Designing a minibinder against a DUF4376 domain-containing protein from Aliarcobacter

Target sequence: MIVYRYDTQTKEFIQELEINEAYGSNLPLTTTVKPLAKKEGFAVCFNGTKWEYIEDFRNTVVYLKEDKQESKVDYLGKIKDEHTLLIPNQFDKWNEVSKSWVEDDTLKKEYEKSLIPKTITLRQARLYLLSIGLLDNLENIISQNRAYQIEWEYANSIERESPLVKILGQTLNLNDTAIDNMFMEASKI

Starting binder: RRRRRRREEEEEEEEEEEEEEERRRWFMQFLMLMFLIVAEAKKGGNKELAKKAMKLLAEFLKANQ

Structure prediction before any mutation:
């Protein structure tokens, strides 16, 4: 006689067996009911009476809605509500209303701010001014005073968060983006 | 008495020198920042910023002659 064996845990169809009829009804984890045909995206599982199609996402990559952590599905059935198949981008946060990843402007701005140099060195400043043709003008002003020449030789870096940068930004109506761009450009030298 | 007076004068002179050094450092940072702002404005084609920055620089230099 022909019987159909299924898995202990998942009840998923494993194999067809031919057995002695004397053992037919006593062989555990088998049925005489013929399984459904294979169907892409589904496992064929026995419910105790008949075979059913159960959604099969095993080995599919999913993302945790909370923190975007990647994992692979290792169970049968629908994907758990805490995960999604949708691939997130770097600054995405999950939005339950739209059921989608939505770019979080705050996270993006915080990241972009973190890339801005906190300081530029005197060497960087000099090379940047040289590249634009302003270094000679600055050094001519400095040469008018011996003490300024000495300070120029030992000058420190310029801090992005210094009070002087803040005051000049306000005076010249420069927003943080313009000042950040200045520090980024000077630091590339 | 005279030694004490002289020592107090030396301490006052040291304090004035430290204050003058701080003002010179501030002035050098100011100049460098102003020139960096002018450079960025010129590179980006921001004529309004370049005009404002050059005007402020000129006014500051005149006041510090």
């Amino acid at each position: 006689m022909i019987v159909y064996r299924y898995d202990t845990q998942t009840k998923e169809f494993i194999q067809e067996l031919e057995i002695n009829e004397a053992y037919g009804s006593n062989l555990p984890l088998t049925t005489t009911v013929k399984p459904l045909a294979k169907k892409e995206g589904f496992a064929v599982c026995f419910n105790g009476t008949k075979w059913e199609y159960i959604e099969d996402f095993r080995n599919t990559v999913v993302y945790l809605k909370e923190d975007k952590q990647e994992s692979k599905v290792d169970y049968l059935g629908k994907i758990k509500d805490e995960h999604t198949l949708l691939i997130p981008n770097q600054f995405d946060k999950w939005n339950e209303v739209s059921k989608s990843w939505v770019e979080d402007d705050t996270l993006k701005k915080e990241y972009e701010k973190s890339l801005i140099p906190k300081t530029i060195t005197l060497r960087q400043a000099r090379l940047y001014l040289l590249s634009i043709g302003l270094l000679d003008n600055l050094e001519n002003i400095i040469s008018q005073n011996r003490a300024y020449q000495i300070e120029w030789e030992y000058a420190n870096s310029i801090e992005r968060e210094s009070p002087l940068v803040k005051i000049l930004g306000q005076t010249l109506n420069l927003n943080d983006t313009a000042i950040d761009n200045m520090f980024m450009e000077a630091s590339k030298i | 008495r005279r030694r004490r007076r002289r020592r107090e004068e030396e301490e006052e002179e040291e304090e004035e020198e430290e204050e003058e050094e701080e003002r010179r450092r501030w002035f050098m940072q100011f100049l460098m920042l102003m020139f960096l702002i002018v450079a960025e404005a010129k590179k980006g084609g921001n004529k309004e910023l370049a005009k404002k920055a050059m005007k402020l620089l000129a006014e500051f230099l005149k006041a510090n002659q």

All structures here were computed rather than measured, so every effect on binding is a prediction.

Design 1. K43R+K52R altered both helices of the binder. K43, in the first, formed a salt bridge with target E185, while K52, in the second, only grazed target L172. The change increased predicted affinity, and this design became the incumbent. R43 touched E185 without the salt bridge, and R52 lay against L172 and hydrogen-bonded to its backbone. Arginine's longer reach may have helped, though neither mutation was tested alone.

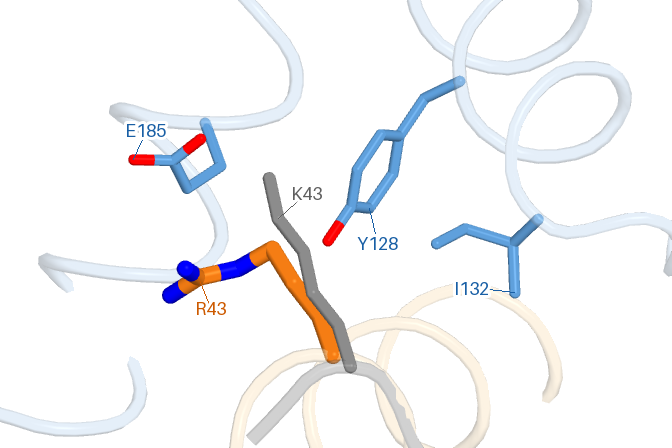
Binder K43R near target Y128, I132 and E185, with the old side chain gray, the new one orange and target residues blue. Only one of the repeated predictions is pictured each time, with dashes for its possible hydrogen bonds; the discussion ignores those that don't recur across predictions.

Design 2. M32F+F35V+E40W replaced binder residues contacting target L122, A125, W152 and I158 (M32), L129, N137, L138 and I141 (F35), and Y128 and M182 (E40). This binder was predicted to bind more weakly than the incumbent. F32 kept the same partners, and W40 traded the hydrogen bond to Y128 for contact with A178. V35 lost N137 and I141, suggesting that valine was too small for this largely hydrophobic patch.

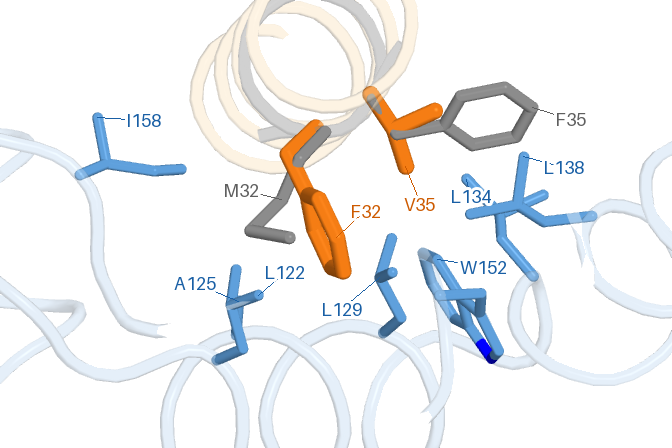
Binder M32F+F35V with target A125, L129, L138 and W152.

Design 3. In L36T+R52Q, the outgoing binder L36 rested against target A125, Y128, L129 and M182, and R52 bonded to the L172 backbone. The predicted interaction was greatly weakened, and no reliable binding pose emerged. Short, polar threonine plausibly suited leucine's hydrophobic site poorly, although losing R52 may also have mattered.

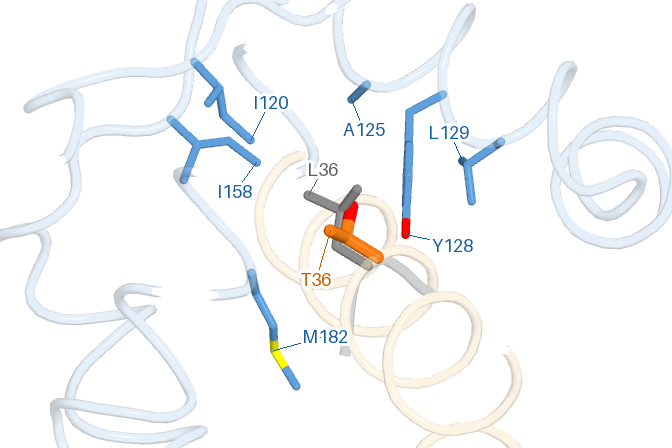
Binder L36T with target A125, Y128, L129 and M182.

Design 4. M28H+I37F changed binder M28, which touched target I142, Y148, E151 and W152, and I37, which touched L168, L172, L174 and M182. The pair seemed strongly unfavorable to predicted binding. F37 retained its partners, whereas H28 gained A155 but lost I142 and Y148. A polar ring may have fitted poorly there, or phenylalanine may have crowded position 37.

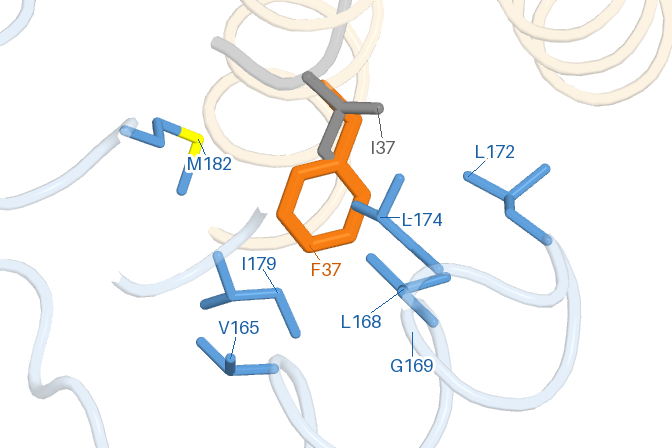
Binder I37F with target L168, L172, L174 and M182.

Design 5. With F30M+E40F, the binder gave up a ring against target L164 and L168, and a glutamate that touched M182 and hydrogen-bonded to Y128. In simulations, the variant was predicted to bind far more favorably, and it became the incumbent. M30 kept the same neighbors, while F40 spread across A178, N181, M182 and E185. Binder R43 left E185 and gained a hydrogen bond to target S131. Replacing a negative charge near E185 with a nonpolar ring probably helped, though W40 had not rescued design 2 and M30 may share the credit.

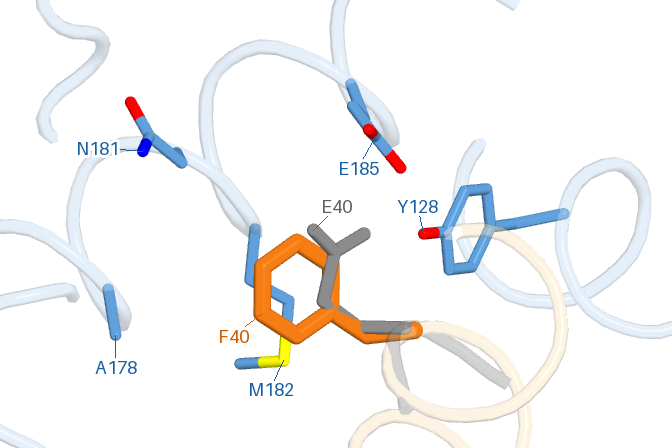
Binder E40F with target Y128, A178, N181, M182 and E185.

Design 6. F35M+I37L+K42R involved binder F35, against target L129, L134, N137, L138 and I141; I37, in its leucine-rich site; and K42, against I132. The change decreased predicted affinity. R42 still met I132, but M35 lost I141 and L37 lost L174. Side-chain shape therefore seemed to matter even when hydrophobicity was conserved.

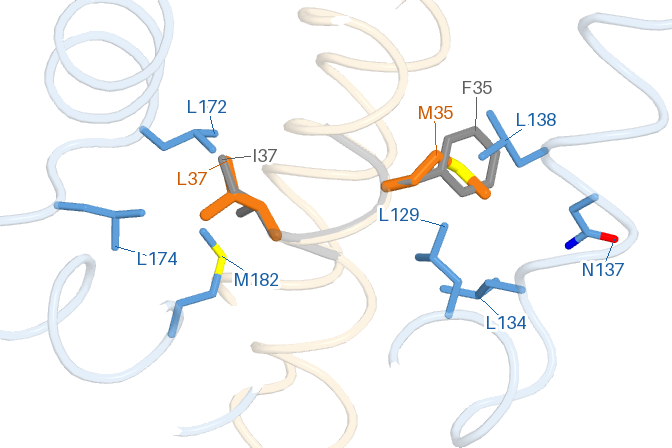
Binder F35M+I37L with target L129, L138, L172 and L174.

Design 7. R24S+W26F+M28V shrank binder residues touching target A147 and Y148 (R24), L164 (W26), and I142, Y148, E151 and W152 (M28). This binder was predicted to bind more strongly and became the incumbent. S24 retained only Y148, while F26 and V28 kept their partners. Binder F27 and L31 now reached target I141, and L31 also reached I142. The smaller side chains may together have let the helix settle closer.

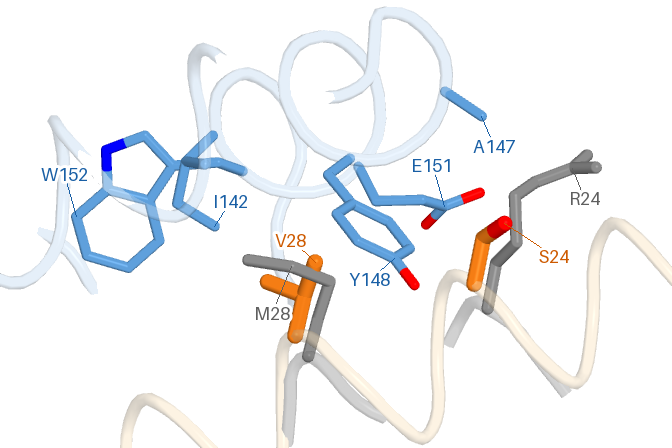
Binder M28V+R24S with target I142, A147, Y148, E151 and W152.

Design 8. E21I+I37V paired binder E21, which merely brushed target E151, with I37, which met L168, L172, L174 and M182. The predicted interaction was essentially preserved, and the incumbent stayed. I21 remained peripheral, while V37 and binder M30 and L33 all lost L168. Valine shares isoleucine's branching near the backbone and, unlike L37, still reached L174, which may explain the tolerance.

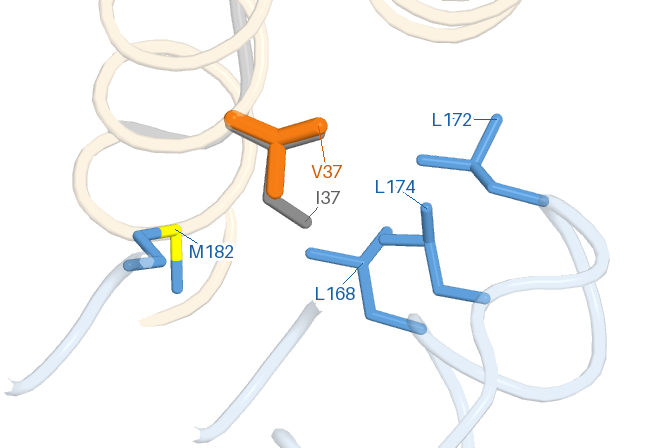
Binder I37V with target L168, L172, L174 and M182.

Design 9. L31M+F35Y+L36A altered the middle of the binding helix. L31 touched target L138, I141 and I142, F35 covered the patch from L129 to I141, and L36 met A125, Y128 and L129. The combination seemed highly unfavorable to predicted binding, and the binder could not be placed with confidence. Trimming L36 to alanine plausibly removed important packing, echoing design 3, but the cause was not isolated.

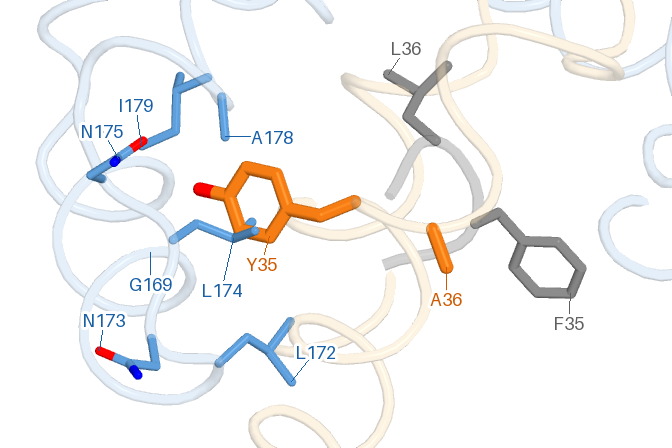
Binder F35Y+L36A, laid onto the earlier design's pose, with target L172, L174, A178 and I179.

Design 10. In E21Q+G44R, binder E21 had only a glancing contact with target E151, and G44 had no consistent partner. In simulations, the variant was predicted to bind about as favorably as the incumbent, which was retained. Q21 still only grazed E151, while R44 touched N181 and formed a salt bridge with E185. Ion pairs at an interface's edge compete with water, which may be why this one brought no clear gain.

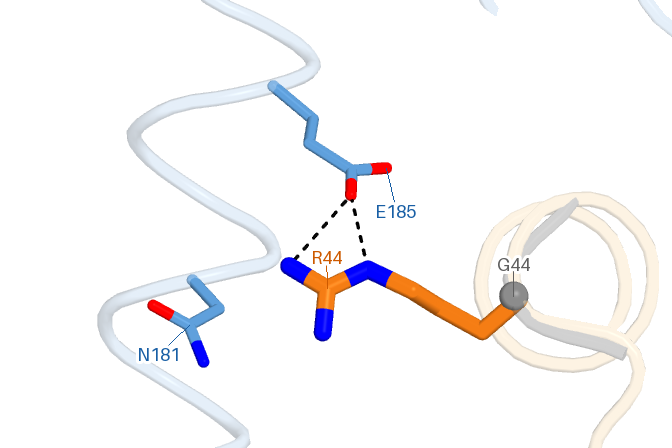
Binder G44R with target N181 and E185.

Design 11. L31Q+A39S+F40H put polar groups where the binder had contacted target L138, I141 and I142 (L31), Y128 (A39), and N181, M182 and E185 (F40). The change sharply decreased predicted affinity and left the pose uncertain. Burying polar groups costs them their hydrogen bonds to water, a likely penalty for Q31 among aliphatic residues, though any of the mutations could have contributed.

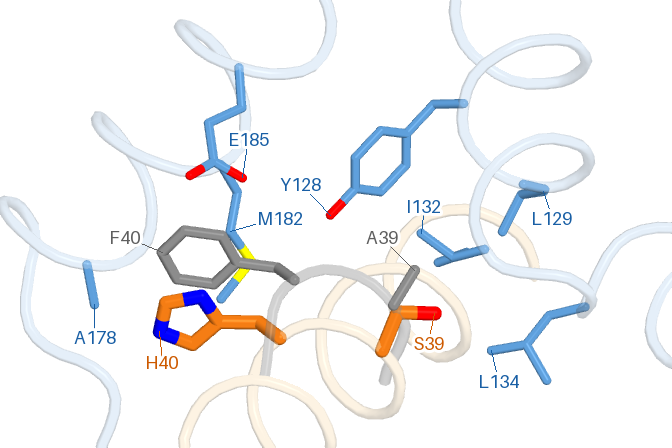
Binder F40H+A39S with target Y128, I132, M182 and E185.

Design 12. E21Q+M32L changed binder E21, at the fringe near target E151, and M32, which lay against A125, W152 and I158. This binder was predicted to bind about as strongly as the incumbent and was not carried forward. Q21 stayed marginal, and L32 kept methionine's partners while adding L138. The site apparently accepted either similarly sized hydrophobic residue.

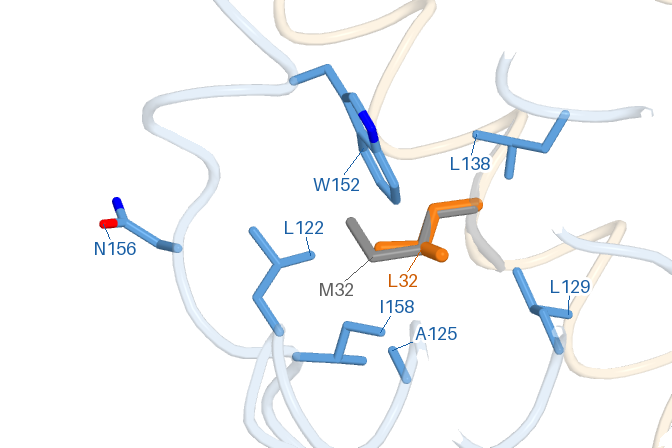
Binder M32L with target A125, L138, W152 and I158.

Design 13. E21W+F35Y enlarged binder E21, which skimmed target E151, and F35, which met L129, L134, N137, L138 and I141. The predicted interaction was largely preserved, leaving the incumbent in place. W21 reached A147 and I150, and Y35 kept the ring's partners while hydrogen-bonding to N137. Binder M32 lost target A125. Tyrosine thus seemed tolerable, pointing toward L31M or L36A as the problem in design 9.

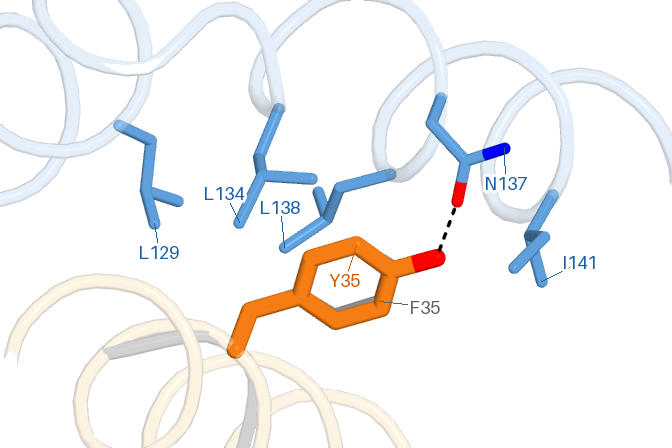
Binder F35Y with target L129, L134, N137, L138 and I141.

Design 14. L36R+R43E+L49M replaced binder L36, against target A125, Y128 and L129, and L49, against L174. The outgoing R43 touched Y128 and I132, hydrogen-bonded to S131 and, in the incumbent, again formed a salt bridge with E185. The set seemed severely unfavorable to predicted binding, with no dependable pose. R36 would bring charge into a hydrophobic site and E43 could repel E185, so either might explain the loss.

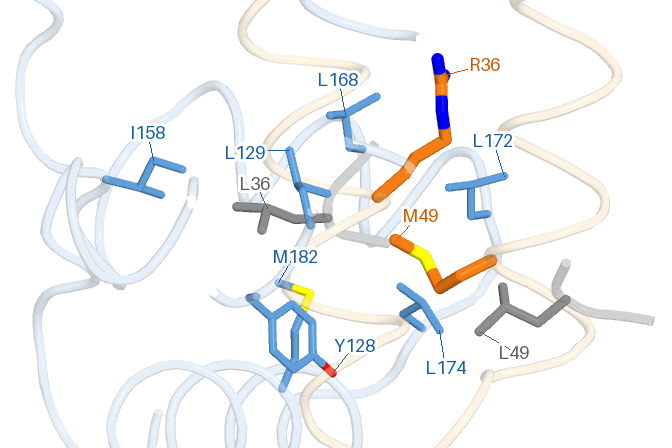
Binder L36R+L49M, laid onto the earlier design's pose, with target Y128, L129, L172 and L174.

Design 15. F27L+V28I+L31H changed binder residues contacting target I141 and Y148 (F27), I142, Y148, E151 and W152 (V28), and L138, I141 and I142 (L31). In simulations, the variant was predicted to bind less favorably than the incumbent. L27 lost I141, I28 lost I142 and E151, and H31 gained Y148 but lost L138 and I142. Thinner hydrophobic coverage around I142 was a likely cause.

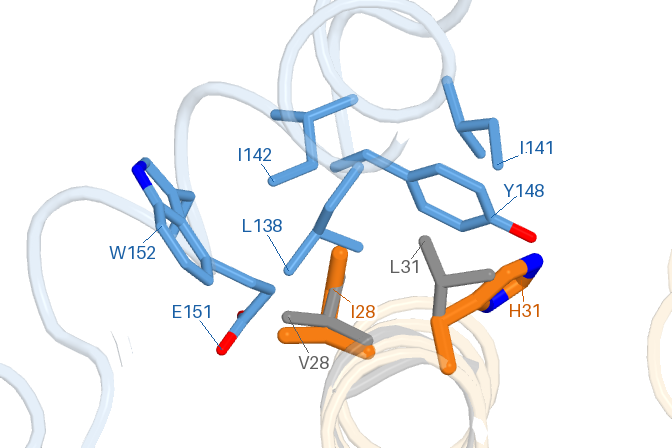
Binder V28I+L31H with target L138, I141, I142 and Y148.

The best overall was design 7, carrying R24S+W26F+M28V+F30M+E40F+K43R+K52R. It had a confidently modeled interface and far better predicted binding than the starting binder.

Final binder: RRRRRRREEEEEEEEEEEEEEERSRFFVQMLMLMFLIVAFAKRGGNKELAKRAMKLLAEFLKANQ

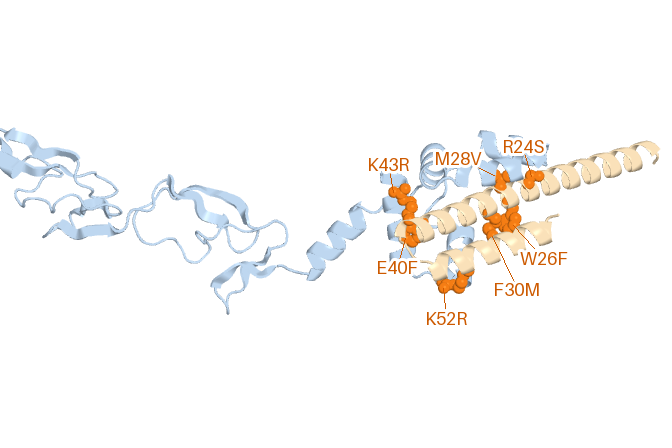
The final complex, with the target pale blue, the binder pale orange and side chains that differ from the start as orange spheres.

The predictions favored a hydrophobic face on the binder's first helix, although mutations came in groups, so individual preferences remain inferences. At its center, they favored L31 against target L138, I141 and I142, and L36 against A125, Y128 and L129. Every design replacing either leucine fared worse. Binder position 35 suited phenylalanine or tyrosine, position 32 methionine or leucine, and position 37 isoleucine or valine. Binder F27, V28 and M30 extended this face, while L33 and M34, never mutated, covered target L168.

Toward the edges, the predictions favored binder F40 over target M182, R43 near S131 and E185, and R52 at the L172 backbone. New contacts from binder positions 21 and 44 brought no clear benefit. The changes to avoid appeared to be polar or charged residues at 28, 31 and 36, shrinking 35 or 36, and a negative charge facing target E185.